# Designing a minibinder against alpha-ribazole phosphatase

How can a small helical protein grip a surface where aromatic rings, exposed backbone and charges sit side by side? Nonpolar groups need covering, while any polar group that loses its water needs a new partner. Alpha-ribazole phosphatase from Porphyromonas poses this problem to our 70-residue, three-helix binder.

Target sequence: MKELWVVRHTAVDVPEGVCYGGTDVGLKESFPEEAAVVAQNLKGYIPDVILTSPLSRAIRLAKAVGYEGAPIDARLREQHFGDWEMQRYDEITDPQMQLWYEDYIHVVPTNGESFAQLVERLGGFVEELRSSEHKRFLAFAHGGVQMAIGAYLGLYEMIDAPKYIQGYGSIVKYQL

Starting binder: MSEEFEEAFDEYFDILEELQKKRREMAREDFDEDAEELYEELSEEVRLAGTLIARAIDNGGPEEARRYDR

All structures here are models, and every verdict on binding is a prediction drawn from a modeled interface, not a measurement. Each mutant is made from, and compared with, the best design so far, called the incumbent. Changes always refer to the binder.

## A54F

Q: What does a phenyl ring at position 54 of helix 2 do?

A: It is predicted to be beneficial. Ala54 touches the target's Tyr89 and Trp100, and Phe54 also reaches Tyr101 and Tyr104. The ring probably fills an aromatic hollow that a methyl group leaves partly empty. This mutant becomes the incumbent.

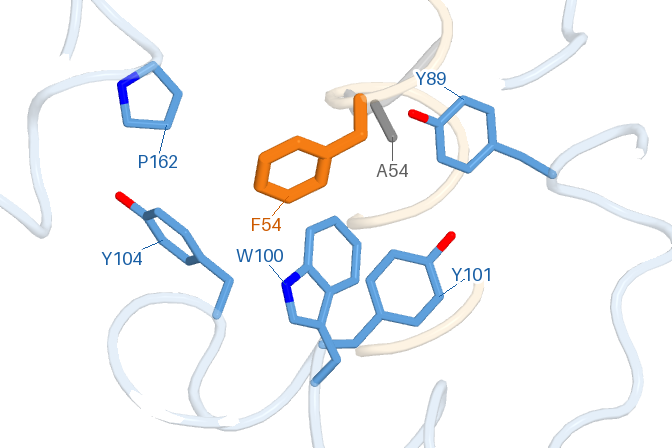
A54F, with the old side chain gray, the new one orange, and target residues Tyr89, Trp100, Tyr101, Tyr104 and Pro162 blue. The close-ups each come from a single predicted structure, whose polar contacts are dashed; the description keeps to bonds found in a majority of the models.

## Y12F and R47K

Q: How do two conservative changes, in helices 1 and 2, fare?

A: The mutant is predicted to bind worse and is dropped. Phe12 lacks the hydroxyl for Tyr12's hydrogen bond to the backbone of target Tyr101, and Lys47 only grazes the residue, where Arg47 rests against it. Either loss could be responsible.

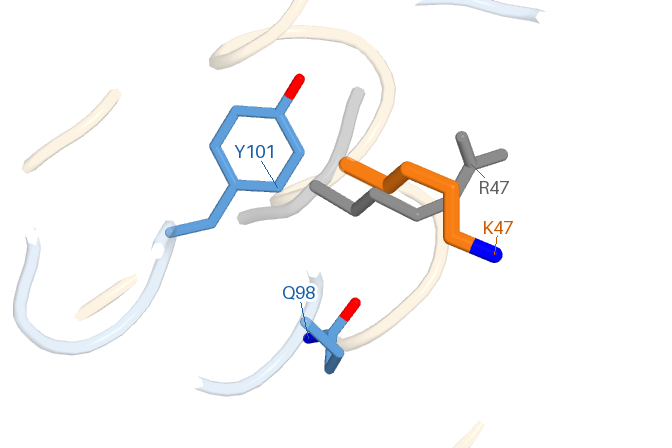
R47K beside the target's Gln98 and Tyr101.

## M1Q and S43T

Q: What follows from changing the first residue and adding a methyl group in helix 2?

A: The pair is predicted to be neutral, so the incumbent stays. Gln1 gives up methionine's contact with target Lys163. Thr43 keeps the backbone hydrogen bond to target Gln98 and packs against it, but loses serine's bond to Glu102. These differences may be minor, or may cancel.

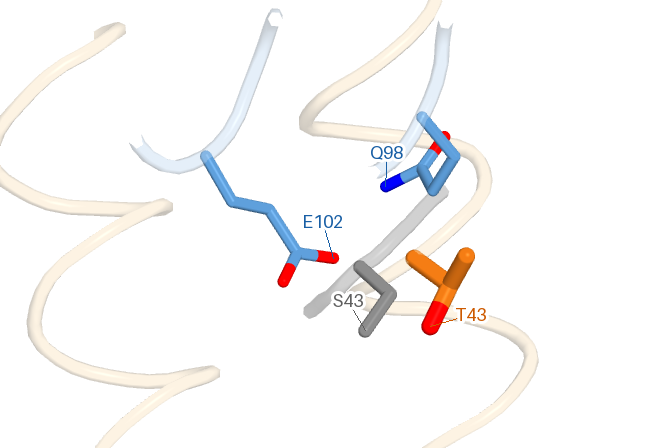
S43T with target residues Gln98 and Glu102.

## L16F and G60A

Q: What happens with larger side chains in helix 1 and the loop after helix 2?

A: They are expected to reduce affinity and are not kept. Phe16 extends leucine's contact with target Glu102 to Asp103 and Ile159. Ala60, replacing a barely engaged glycine, meets target Ile165 and forms a backbone hydrogen bond with Tyr168. However, binder Met1 and Val46 lose contacts, so the added bulk may disturb the fit elsewhere.

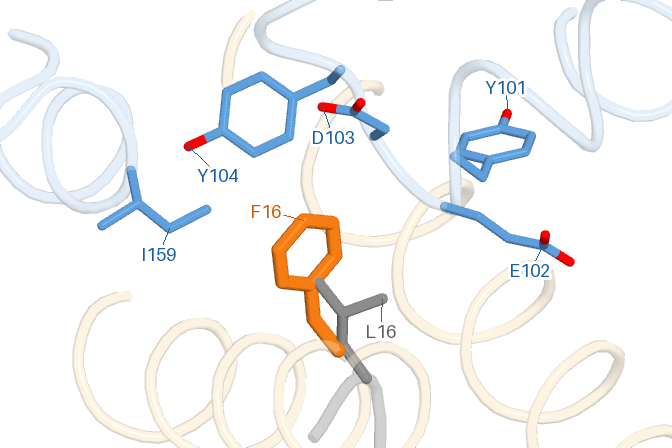
L16F near the target's Glu102, Asp103 and Ile159.

## T51I and R55S

Q: How does helix 2 respond to losing a threonine and an arginine?

A: By the model, this mutant is more likely to bind, and it takes over as incumbent. Ile51 trades a hydrogen bond to target Tyr101 for packing against it, while still touching Tyr89 and Asp90. Ser55 gives up most of arginine's contact with target Gly17 and Tyr89, but removes a positive charge near the target's Arg88. Nonpolar packing, reduced repulsion or both could account for the gain.

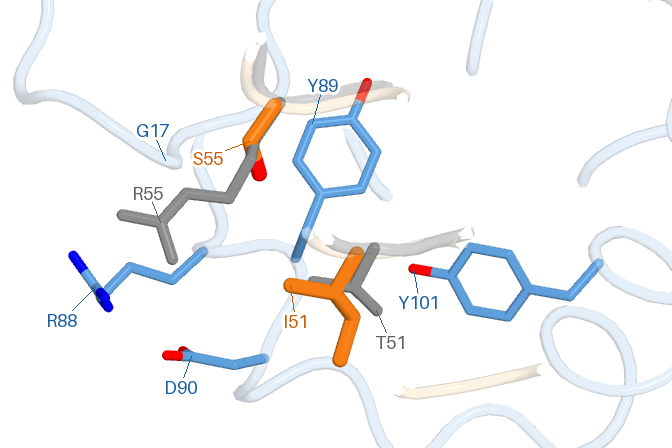
T51I and R55S among target residues Gly17, Arg88, Tyr89, Asp90 and Tyr101.

## S55L and I57E

Q: What about a leucine and a glutamate late in helix 2?

A: They are predicted to be strongly deleterious and are discarded. No reliable complex emerges, so their contacts are unknown. In the incumbent, Ser55 just brushes the target, while Ile57 lies against its Pro162 and Ile165 and bonds to Arg8 through the backbone. Burying a charge on that nonpolar patch is probably costly, though Leu55 may also crowd the interface.

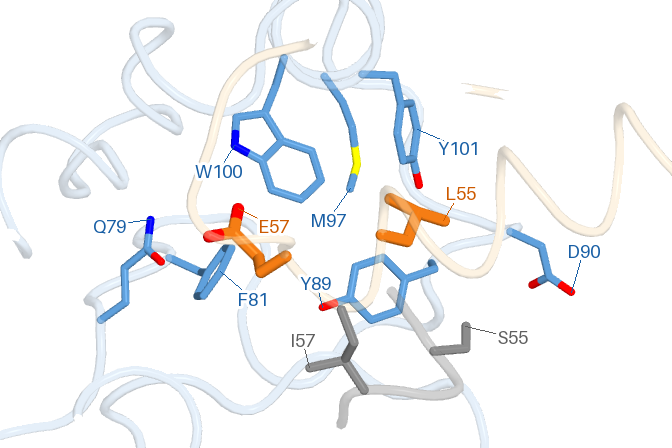
I57E and S55L laid onto the earlier design's pose, with target residues including Tyr89, Trp100 and Tyr101.

## F9V and N59D

Q: What comes of a smaller side chain in helix 1 and a new acid in helix 2?

A: Together they are expected to enhance affinity, giving a new incumbent. Val9 keeps phenylalanine's contact with target Lys163 but loses Pro162. Like asparagine, Asp59 touches target Glu16, and it adds hydrogen bonds involving the backbone at target Gly17 and its own backbone with Tyr168. These may outweigh the like charges now close together, but neither change is tested alone.

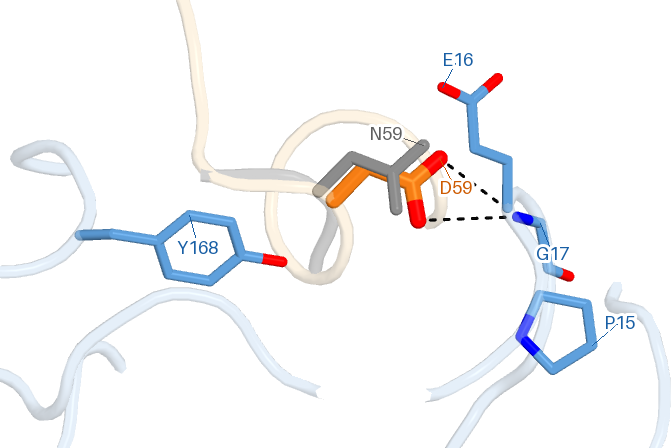
N59D with the target's Pro15, Glu16, Gly17 and Tyr168.

## F13A

Q: What is the effect of removing the ring at position 13 in helix 1?

A: The predicted effect is neutral, and the change is not adopted. Phe13 covers the target's Ile159, Asp160 and Lys163, whereas Ala13 scarcely reaches Ile159. The ring may gain little on this partly charged patch, or new contacts from binder Met1 and Val9 may compensate.

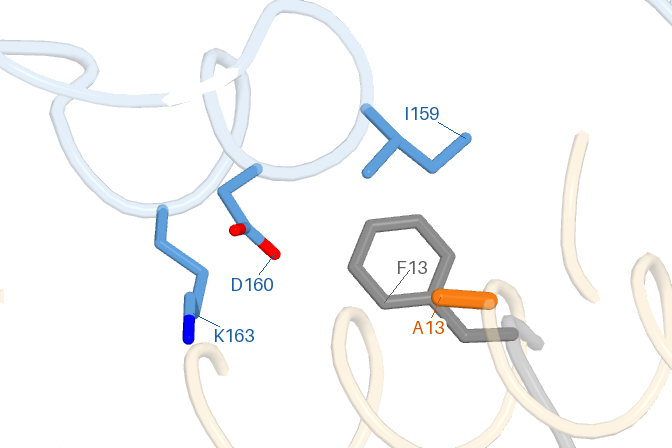
F13A facing target residues Ile159, Asp160 and Lys163.

## L16R and G50Y

Q: How do an arginine in helix 1 and a tyrosine in helix 2 perform?

A: This mutant is predicted to bind far worse and is set aside. Where leucine simply touches target Glu102, Arg16 bonds to its backbone and forms a salt bridge with Asp103. Tyr50 reaches target Trp100, Tyr101 and Tyr104, which glycine leaves almost untouched. Yet binder Ile51 and Phe54 lose Tyr101, and Ser43 loses its backbone bond to target Gln98. The new bulk plausibly displaces more valuable contacts.

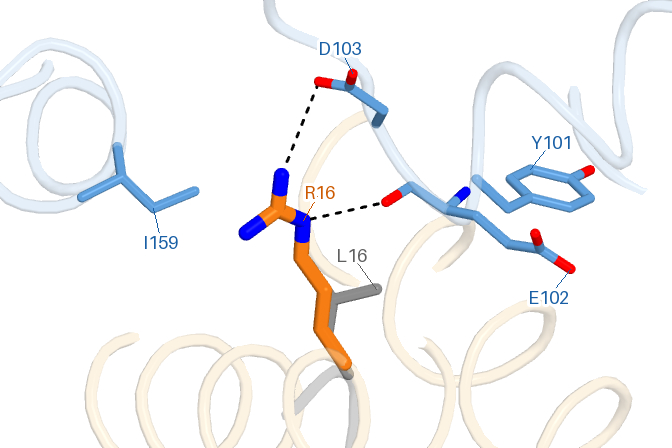
L16R beside the target's Tyr101, Glu102, Asp103 and Ile159.

## Q20L

Q: Does a nonpolar residue at position 20 in helix 1 matter?

A: Predicted binding is about the same, and the incumbent stands. Both side chains only skim target Glu102, so leucine probably has little to bury.

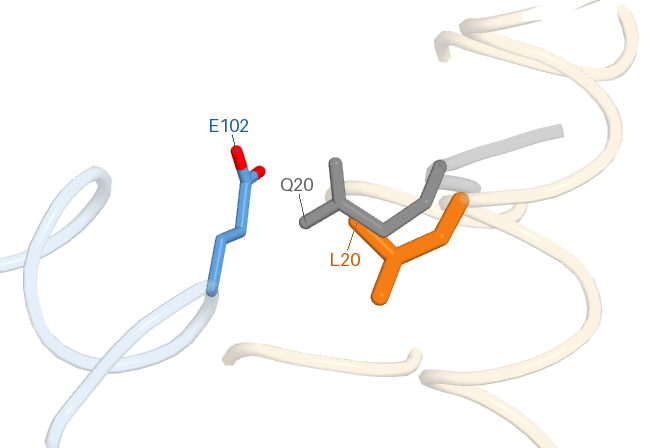
Q20L and the target's Glu102.

## G50E and D58A

Q: What if helix 2 gains one acid and loses another?

A: The model makes binding much less likely, offering no trustworthy pose, and the mutant is dropped. Alanine cannot make Asp58's side-chain hydrogen bond to target Tyr89, and offers less to pack against Tyr20. Glu50 would also put a charge near target Tyr101, where glycine takes almost no room. Either could be damaging.

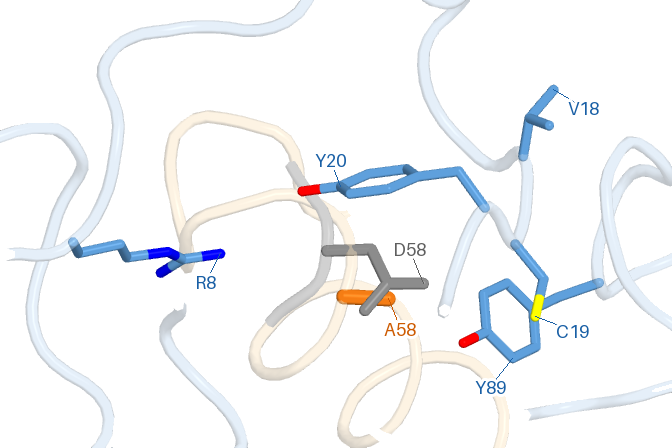
D58A laid onto the earlier design's pose, near target residues Arg8, Tyr20 and Tyr89.

## L19K and V46N

Q: How do polar replacements in helices 1 and 2 fare?

A: A large loss of affinity is expected, so neither is kept. Leu19 and Val46 both rest on target Glu102, and Val46 on Tyr101 too. Lys19 finds no lasting partner and Asn46 makes only faint contact. The binder shifts and its Ile51 leaves target Tyr101, suggesting that the nonpolar pair helps seat the helices.

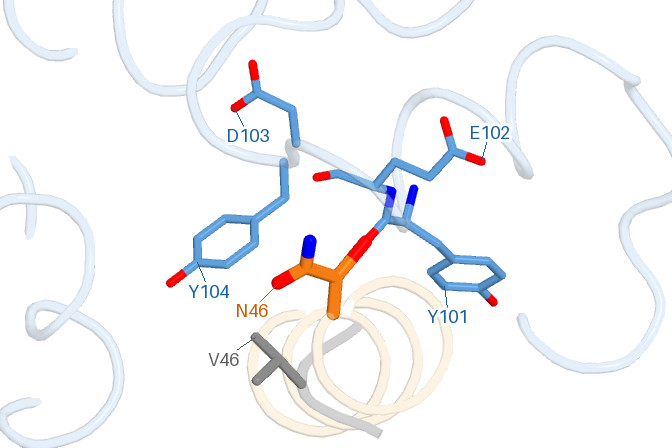
V46N, with the old binder laid onto the new pose, near target residues Tyr101 and Glu102.

## F5E

Q: What does an acid early in helix 1 do?

A: It is predicted to be deleterious, and Phe5 stays. The ring lies against target Ile165, while Glu5 makes no stable contact. Losing that nonpolar cover is the likely cost, although binder Asp10 also loses its salt bridge to target Lys163.

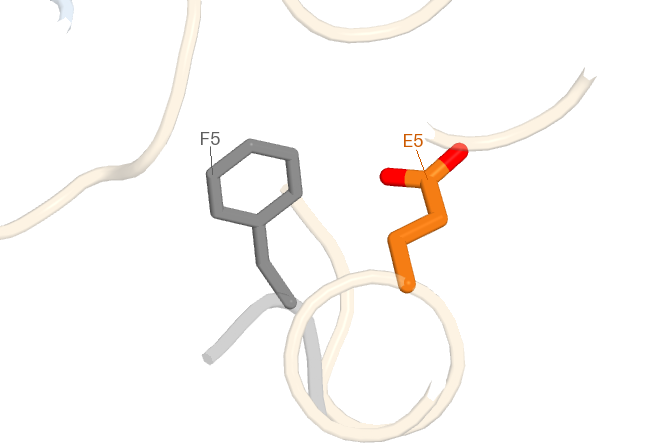
F5E, with the old binder laid onto the new pose and no target residue close enough to draw.

## R23E

Q: What follows from reversing a charge in helix 1?

A: The reversal is predicted to be neutral and is not carried forward. Arg23's salt bridge to target Glu102 disappears, with nothing in its place. Water may compete well enough to make this pairing worth little.

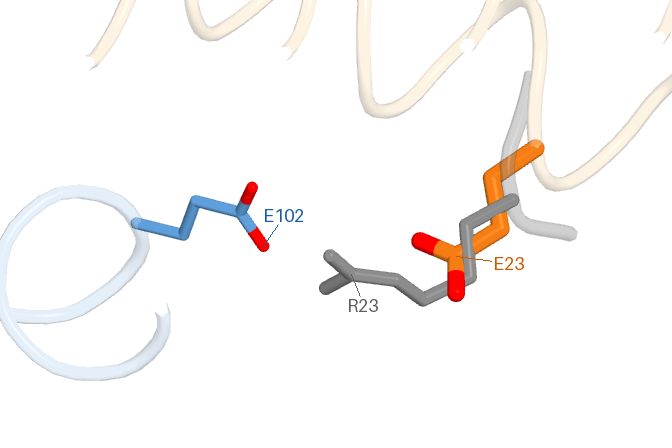
R23E with target residue Glu102.

## D10E

Q: And lengthening an acid in helix 1?

A: Expected affinity is essentially unchanged, leaving the incumbent in place. Glu10 does not hold Asp10's salt bridge to target Lys163, so this pairing also appears dispensable.

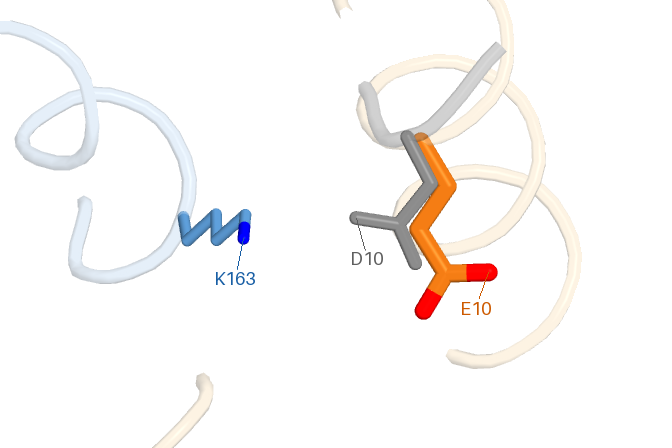
D10E near the target's Lys163.

## F13K and S43L

Q: What do a lysine in helix 1 and a leucine in helix 2 bring?

A: The mutant is predicted to bind better and becomes the incumbent. Lys13 retains phenylalanine's contact with target Ile159 and adds a salt bridge to Asp160, despite the like charge of Lys163 nearby. Leu43 loses serine's side-chain bond to target Gln98, keeps the backbone one, and settles against Glu102. Either change may supply the gain.

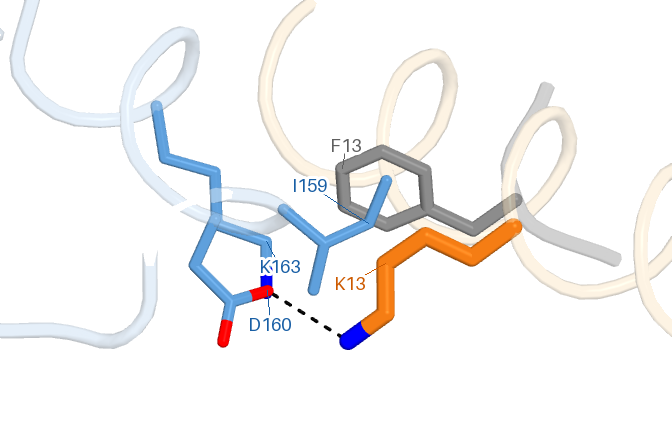
F13K with target residues Ile159, Asp160 and Lys163.

## The resulting design

The best design carries F9V, F13K, S43L, T51I, A54F, R55S and N59D. It has a confidently modeled interface and is predicted to bind far better than the start.

Final binder: MSEEFEEAVDEYKDILEELQKKRREMAREDFDEDAEELYEELLEEVRLAGILIFSAIDDGGPEEARRYDR

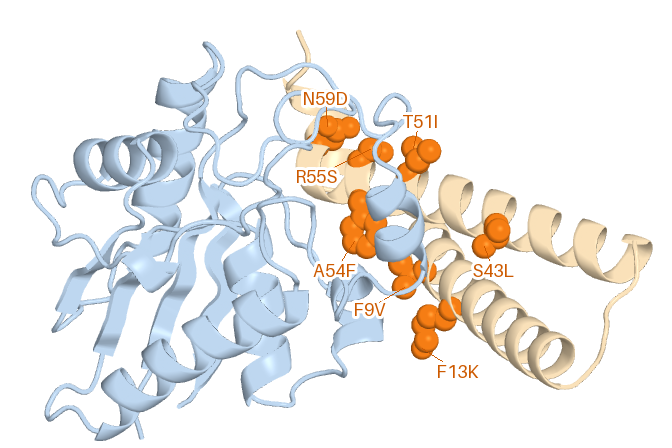
The whole final complex, with the target pale blue, the binder pale orange, and side chains that differ from the start as orange spheres.

## What this target wants

The predictions favor a nonpolar face on helix 2. Binder Phe54, the only gain isolated to a single change, fits among the target's Tyr89, Trp100, Tyr101 and Tyr104, flanked by binder Val46 and Ile51. Binder Phe5 and Ile57 cover the nonpolar patch around target Ile165.

Judging from paired changes, the favored polar groups are binder Tyr12, Asp58 and Asp59, which hydrogen-bond to the target's tyrosines or backbone. Binder Arg47 is worth keeping, and Val9, Lys13, Leu43 and Ser55 accompany predicted gains. Position 20 and the salt bridges from positions 10 and 23 seem to matter little.

The predictions disfavor an acid at binder position 5 and, less certainly, a charge at 57, polar residues at 19 and 46, and larger side chains at 16 and 50. Added contacts appear to help most when the existing packing around target Tyr101 survives.